The target was a response regulator transcription factor from Comamonadaceae.

Target sequence: MSLAIFLTEDNAIARAHLTQAVREFTGEELVGFATGEMDALTWLITHPDDWGLLILDLFLSDGHGLGVLAGCRVRKPSQKVVVVSNYATPDMRRRCLGLGADMVFDKITELDALMAYCVGLQQRAGLAQIHASSATD

Starting nanobody sequence: EVQLVESGGGVVQPGGSLRLSCAASGFIFSDNFMYWYRQAAGIERELIASILDEDFTYYVDSVKGRFTISRDNSENTMYLQMNSLRAEDTGLYYCATFVSRGGGIALVWGQGTLVTVSS

Modelled complex:
Amino acid sequence: MSLAIFLTEDNAIARAHLTQAVREFTGEELVGFATGEMDALTWLITHPDDWGLLILDLFLSDGHGLGVLAGCRVRKPSQKVVVVSNYATPDMRRRCLGLGADMVFDKITELDALMAYCVGLQQRAGLAQIHASSATD
Amino acid sequence: EVQLVESGGGVVQPGGSLRLSCAASGFIFSDNFMYWYRQAAGIERELIASILDEDFTYYVDSVKGRFTISRDNSENTMYLQMNSLRAEDTGLYYCATFVSRGGGIALVWGQGTLVTVSS
Repeated sequence: MSLAIFLTEDNAIARAHLTQAVREFTGEELVGFATGEMDALTWLITHPDDWGLLILDLFLSDGHGLGVLAGCRVRKPSQKVVVVSNYATPDMRRRCLGLGADMVFDKITELDALMAYCVGLQQRAGLAQIHASSATD
Repeated sequence: EVQLVESGGGVVQPGGSLRLSCAASGFIFSDNFMYWYRQAAGIERELIASILDEDFTYYVDSVKGRFTISRDNSENTMYLQMNSLRAEDTGLYYCATFVSRGGGIALVWGQGTLVTVSS
């Protein structure tokens, strides 16, 4: 595995669809998921080095996804946070980018773009590992 | 250094009101979600409300309609207005926030302020 993906999504059907799409497009299994704000933040606190991509739904039944985004605003350059939402209005996109999201995708109309982003990150992560391992033996 | 200091706790009768304050320092207050937790005797701390701004607030069902969270970013202070207080609201009330540092996230707590609802 070359990209560790964590998902925050409280809707079980949407979570299953995103999990399957990630598997189909990248070959990756999620390293975990959370259904609420506090569960997500707890995972991120206890696994600070175990993720490269957070896929984050804003509207959760327990808390709010913006709290997760704000909590991980300062992170490693290799760690990316992308927001997915059914309600990705221009104002919401501005708020998310201002809080440090790397990308924002509409969950219904931009799934292909999200998957292309994930594949691109996976390729960059794989290339960086190959370069580092081959440099100085 | 991140510091959170709660105040405003006290003893009130059922049906009474209290306003708690949380003074914050050591981080960019306006960028952070702020949280109120409470802890009754023998129970783990529970989240009861959170706020980023007036458009983004959250309340657990047990306090909805009775408690109001607010903040004043010019004073770096968060508030909790507690109305229609009940005996089960008795406990230590903590403010909290998540701050990013050193490649990770840290949860920071205040020391707590005690609320006692008794006749």

Every structure and outcome here was predicted by computation, not measured.

The first trial put tyrosine in place of Leu52 in the nanobody's CDR2, and we'd expect this variant to bind more weakly than the starting design. The leucine had only grazed the target's Leu66, Arg95 and Leu99, and with tyrosine the complex could not be modelled reliably. A polar hydroxyl may have been a poor match for this largely greasy patch. The starting design remained the template, the best design so far and the base for the next mutation.

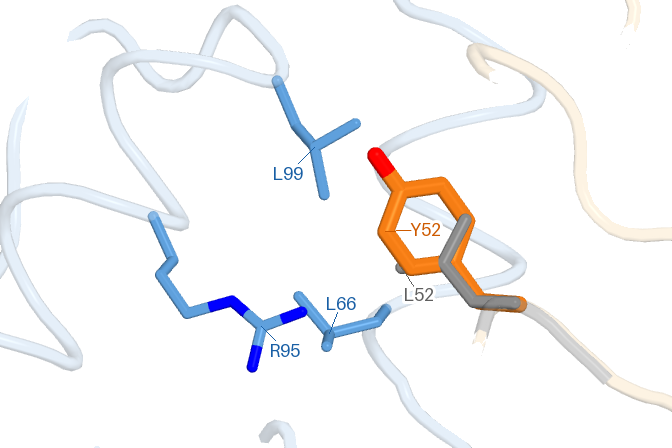
Tyrosine in place of Leu52, with the old side chain in gray, the new one in orange and the target's Leu66, Arg95 and Leu99 in blue. Each close-up shows one of several predicted models, with close polar atoms joined by dashes; the text follows the consensus of the predictions, so the two can differ.

Next came alanine in place of Tyr35 in CDR1, and the predicted verdict was strongly destabilizing for binding. The tyrosine had hydrogen-bonded to the target's Glu37 and rested against both Glu37 and Met38 on a helix. Alanine has neither a hydroxyl for the bond nor a ring for the packing, which probably explains why no convincing binding arrangement emerged.

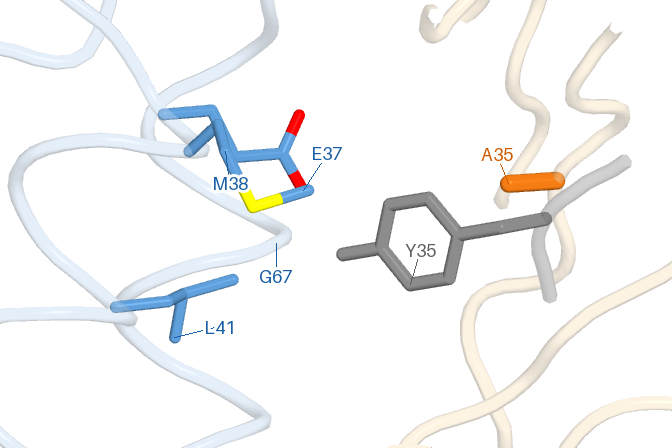
Alanine in place of Tyr35, with the target's Glu37, Met38, Leu41 and Gly67.

I'd call arginine in place of Ser100, in CDR3, a heavy loser for predicted binding. The serine had nestled against the target's Val74 and hydrogen-bonded to its backbone. With arginine, the nanobody's placement became uncertain, perhaps because such a long, charged side chain could not fit so close to the target's loop.

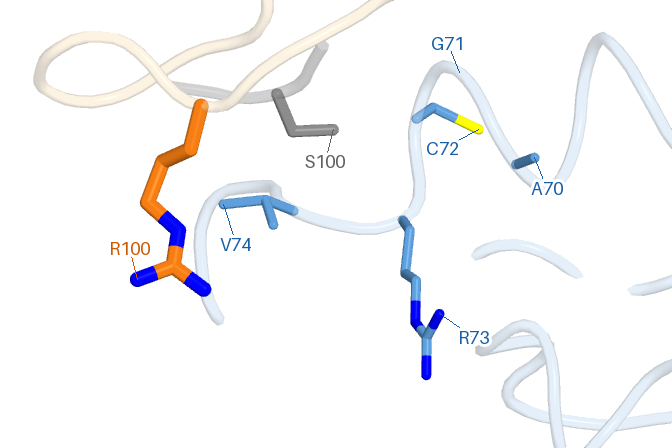
Arginine in place of Ser100, with the target's Ala70 through Val74.

With valine in place of Ser100, the nanobody was predicted to be a far worse binder than the template. No dependable model of the complex resulted. Valine is much nearer to serine in size, but it is branched and has no hydroxyl to offer the backbone of the target's Val74. Either difference could have mattered.

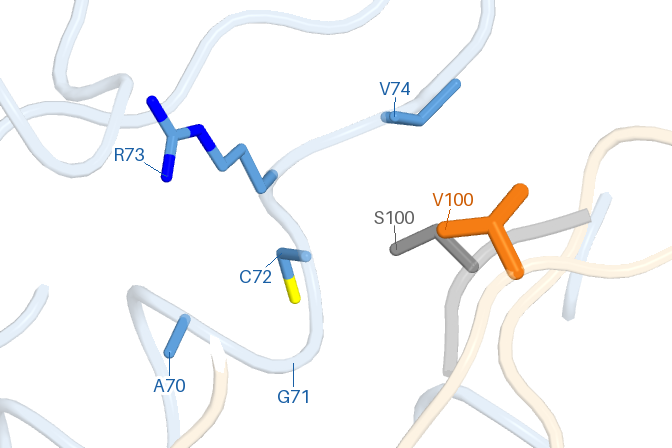
Valine in place of Ser100, with the target's Ala70 through Val74.

For tyrosine in place of Asp31 in CDR1, we'd expect binding to be much weaker than the template's. The aspartate had only brushed the target's Ala70, Arg73 and Leu99, and the variant could not be positioned with confidence. Such light contacts did not explain so large a drop, though the rigid ring may have been hard to accommodate.

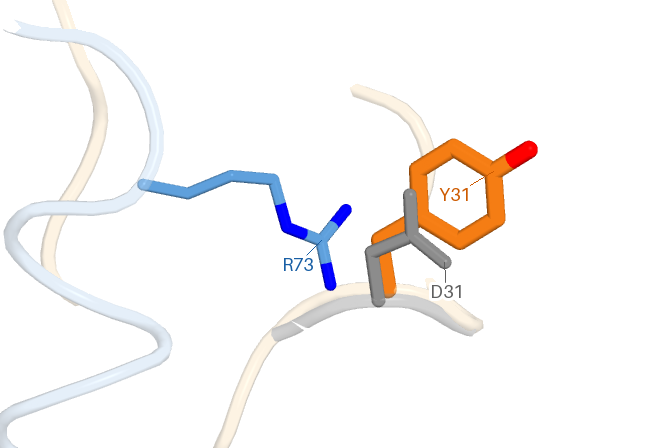
Tyrosine in place of Asp31, with the target's Arg73.

The next mutation was threonine in place of Ser50 in CDR2, computed to be strongly destabilizing for binding. The serine had been just within reach of the target's Glu37, and the variant had no well-defined binding mode. Threonine keeps the hydroxyl and adds a methyl group, so crowding was a plausible cause, but the contacts did not establish it.

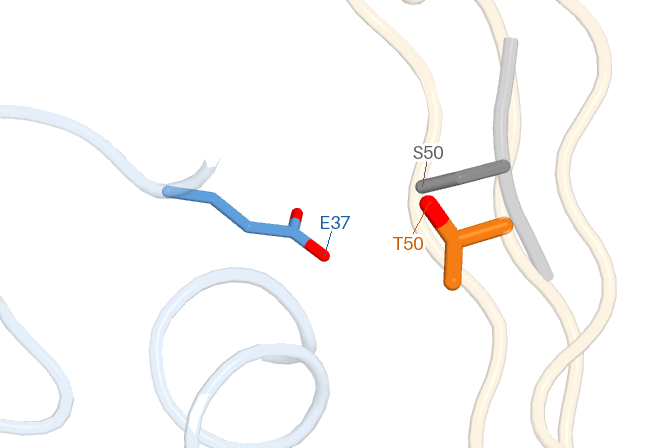
Threonine in place of Ser50, with the target's Glu37.

Going by the prediction, I'd call leucine in place of Ile105 in CDR3 a loser by a wide margin. The isoleucine had fitted against the target's Leu44, Ile45, Gly71 and Cys72, whereas leucine yielded no trustworthy complex. The two side chains are alike in size and greasiness but branch at different points, suggesting that this surface was sensitive to shape.

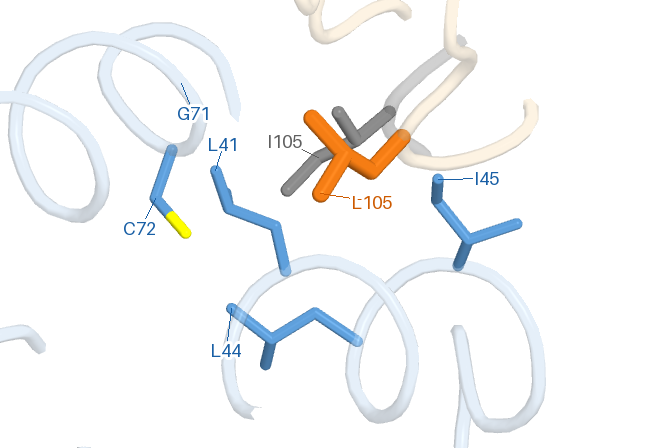
Leucine in place of Ile105, with the target's Leu41, Leu44, Ile45, Gly71 and Cys72.

The variant with aspartate in place of Gly103 in CDR3 was modelled as a far better binder than the template. Like the glycine, the aspartate only skimmed the target's Pro48, so its own contacts did not explain the gain. Nearby, however, the nanobody's Ser100 began packing against the target's Cys72. Replacing a flexible glycine may have steadied CDR3, and the negative charge may have suited the neighborhood of the target's Lys76, although no salt bridge appeared. This variant became the template.

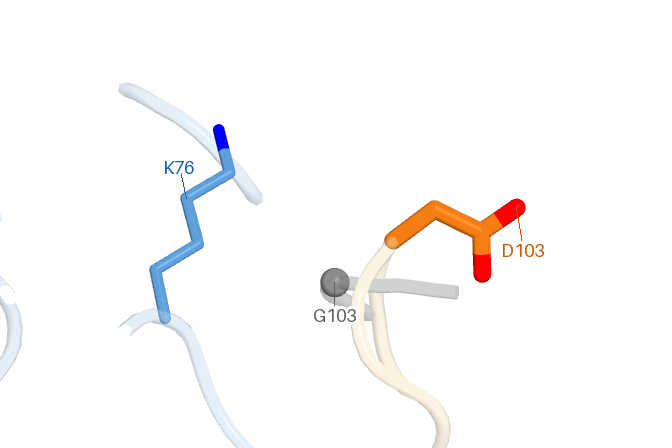
Aspartate in place of Gly103, with the target's Lys76.

With leucine in place of Phe98 in CDR3, we'd expect far weaker binding than the new template's. The phenylalanine had lain across the target's Met38, Leu41 and Ile45, a hydrophobic stripe along a helix. The variant's position on the target was unresolved. Leucine is hydrophobic too, but probably lacked the breadth to cover that stripe.

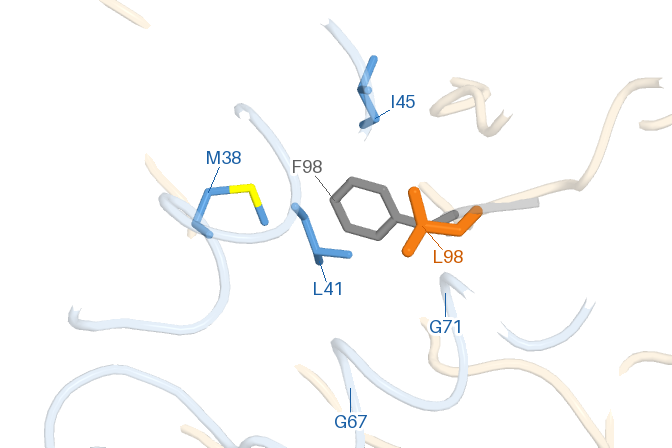
Leucine in place of Phe98, with the target's Met38, Leu41 and Ile45.

Then came leucine in place of Asp31 in CDR1, and the predicted verdict was stabilizing for binding. In the template the aspartate now leaned on the target's Arg73, and leucine kept that contact. Elsewhere, the nanobody's Ser100 gained a hydrogen bond to the backbone of Arg73. The target's His64 also traded its contact with the nanobody's Phe56 for one with Phe33, and gained a hydrogen bond to the nanobody's backbone at Thr57.

Arginine has a hydrocarbon stalk beneath its charged tip, and leucine may have suited that stalk better than aspartate or the bulkier tyrosine did. The benefit could also have come from the shifts elsewhere. The template now carried both Leu31 and Asp103.

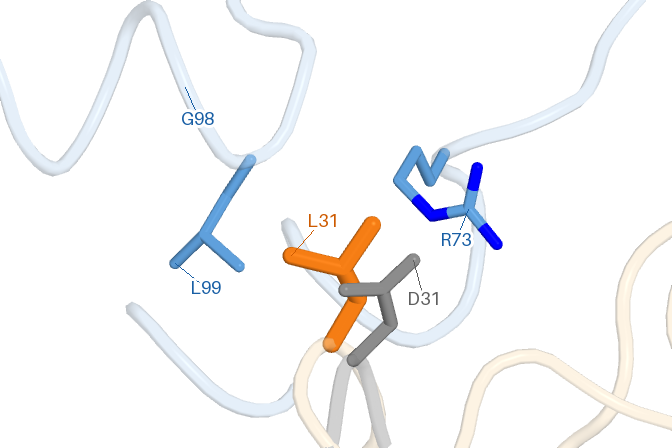
Leucine in place of Asp31, with the target's Arg73, Gly98 and Leu99.

I'd call valine in place of Tyr58 in CDR2 about neutral for predicted binding. Valine stayed against the target's Gly63 but gave up the hydrogen bond to Asp62. The target's His64 moved its contact from the nanobody's Phe33 back to Phe56 and lost its bond to Thr57. Those hydrogen bonds apparently added little overall, as can happen when water is an equally good partner. The template kept Tyr58.

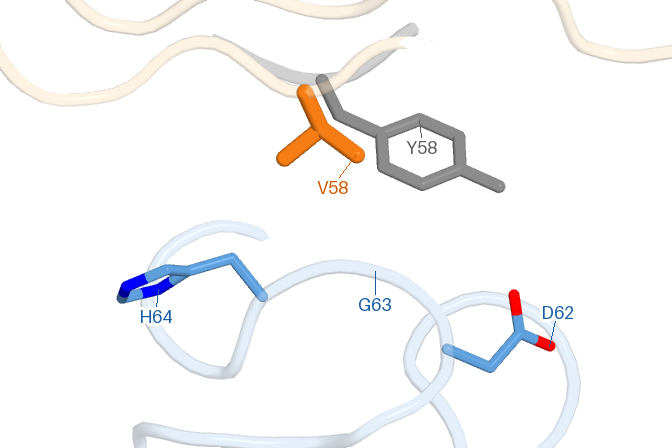
Valine in place of Tyr58, with the target's Asp62, Gly63 and His64.

Threonine in place of Ser100 made the nanobody a much worse predicted binder than the template. It preserved the packing and backbone hydrogen bond with the target's Val74, but lost the contact with Cys72 and the bond to the backbone of Arg73. The target's His64 again touched the nanobody's Phe56 and lost its bond to Thr57. Taken with arginine and valine, this suggested that the site needed a hydroxyl on a small, unbranched side chain.

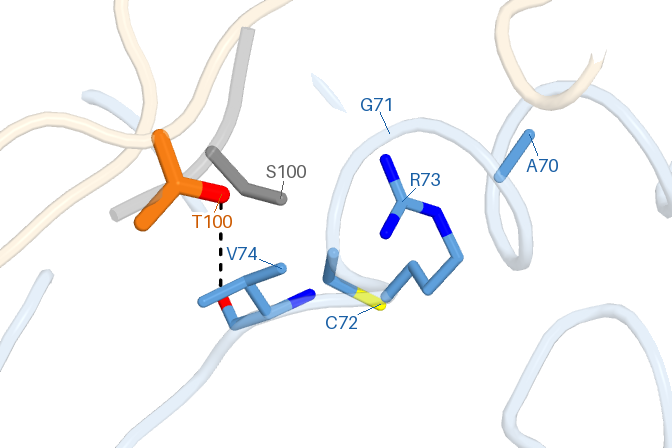
Threonine in place of Ser100, with the target's Ala70 through Val74.

For tyrosine in place of Phe33 in CDR1, we'd expect binding on par with the template's. The ring still rested on the target's Leu66 and Gly67, though no longer on His64. The nanobody's Leu52 gained packing against the target's Leu66, while its Thr57 lost the bond to the target's His64 and its Tyr58 drew away from the target's Gly63. The retained ring contacts seemed to be enough, but with nothing gained overall, Phe33 stayed.

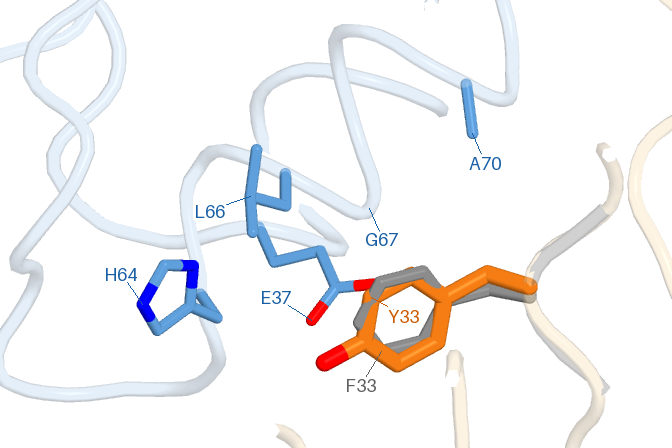
Tyrosine in place of Phe33, with the target's His64, Leu66 and Gly67.

Another trial put phenylalanine in place of Leu52 in CDR2, and the computed verdict was roughly neutral for binding. The ring packed against the target's Leu66 and Leu99, which leucine had hardly reached, and the nanobody's Phe56 regained contact with the target's His64. The extra contact brought no clear benefit, so Leu52 was kept. Tolerance of this ring hinted that tyrosine's earlier trouble lay in its hydroxyl, although that trial used a different template.

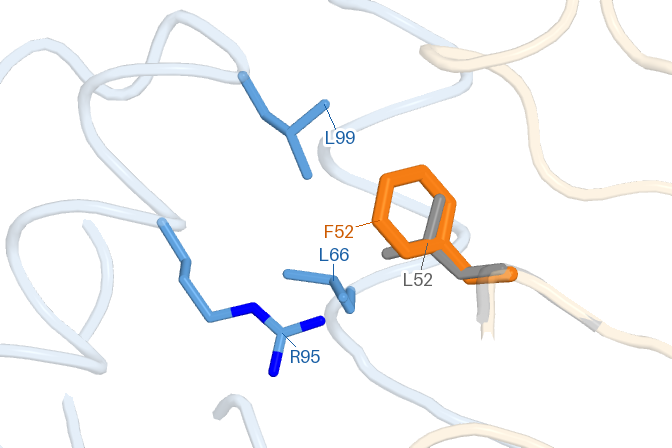
Phenylalanine in place of Leu52, with the target's Leu66, Arg95 and Leu99.

I'd call tryptophan in place of Tyr35 in CDR1 a big loser for modelled binding. The tyrosine had engaged the target's Glu37 and Met38, but no credible arrangement was found with tryptophan. Being aromatic was apparently insufficient: the larger ring system probably could not match the fit or put a hydrogen-bond donor where the hydroxyl had been.

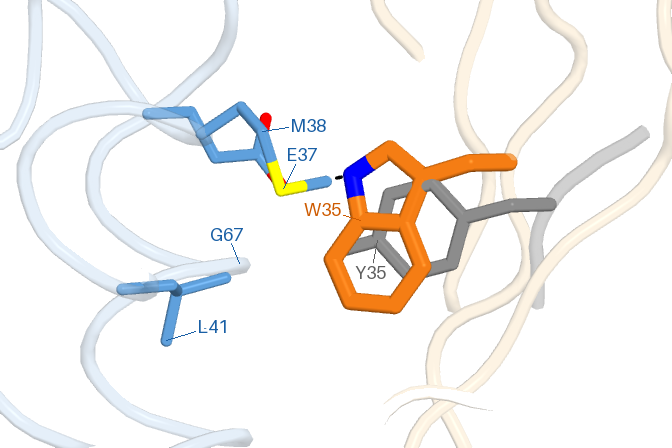
Tryptophan in place of Tyr35, with the target's Glu37, Met38, Leu41 and Gly67.

With phenylalanine in place of Ile105 in CDR3, the variant was predicted to be a far poorer binder than the template. The ring kept the contacts with the target's Leu44, Ile45, Gly71 and Cys72 and even reached Leu41. However, the nanobody's Ser100 lost its packing against the target's Cys72 and its bond to the Arg73 backbone. The target's His64 also lost its bond to the nanobody's Thr57 while regaining Phe56. The added bulk may have pushed CDR3 out of position, consistent with the sensitivity to shape that leucine suggested.

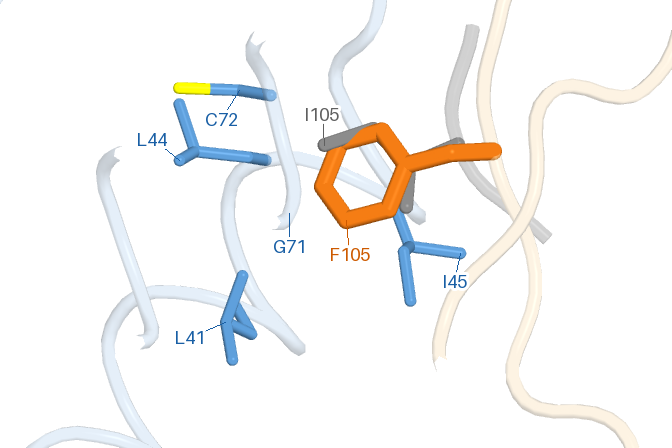
Phenylalanine in place of Ile105, with the target's Leu41, Leu44, Ile45, Gly71 and Cys72.

For serine in place of Tyr35 in CDR1, we'd expect binding to be far weaker than the template's. The prediction left the bound arrangement in doubt. Serine has a hydroxyl, but was probably too short to bring it to the target's Glu37 or to cover Met38. Alongside alanine and tryptophan, it pointed to a need for tyrosine's particular combination of ring, reach and hydroxyl.

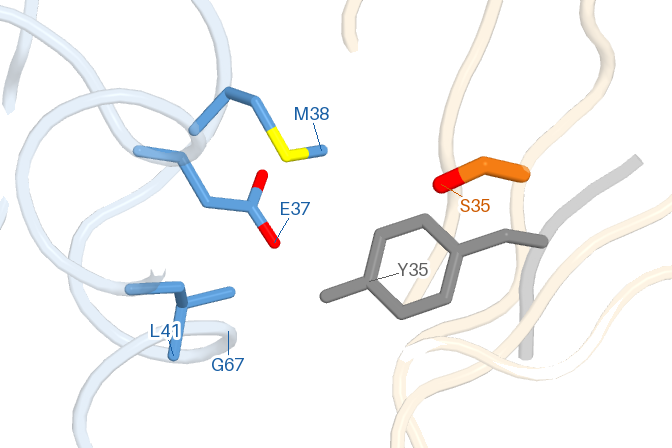
Serine in place of Tyr35, with the target's Glu37, Met38, Leu41 and Gly67.

The best design in the series carried leucine in place of Asp31 and aspartate in place of Gly103. Its interface was modelled with confidence, and its predicted binding ranked far above the starting design's.

Final nanobody sequence: EVQLVESGGGVVQPGGSLRLSCAASGFIFSLNFMYWYRQAAGIERELIASILDEDFTYYVDSVKGRFTISRDNSENTMYLQMNSLRAEDTGLYYCATFVSRGDGIALVWGQGTLVTVSS

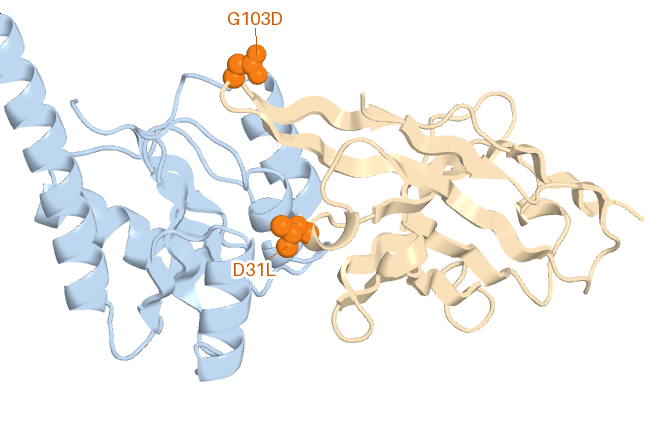
The whole final complex, with the target in pale blue, the nanobody in pale orange and the nanobody's changed side chains, Leu31 and Asp103, as orange spheres.

Overall, the predictions favored a binder with closely fitted side chains along the target's helix from Glu37 to Ile45. That meant tyrosine at nanobody position 35 for hydrogen bonding and packing, phenylalanine at 98 for the hydrophobic stripe, and isoleucine at 105 for its shape. They also favored a small serine at 100 against the backbone of the target's Arg73 and Val74, leucine at 31 beside Arg73, and aspartate over glycine at 103.

In the final model, the nanobody's Asp53 and Asp55 formed salt bridges with the target's Arg95, its Phe56 covered the target's Leu66, Met92 and Arg95, and its framework Leu47 met the target's Met38, though no trial tested those positions. There was some freedom at nanobody positions 33, 52 and 58, which accepted tyrosine, phenylalanine and valine, respectively. The predictions argued against tyrosine at 31 or 52, against even an extra methyl group on the nanobody's Ser50 or Ser100, and against trading its Tyr35, Phe98 or Ile105 for side chains of similar chemistry but different shape.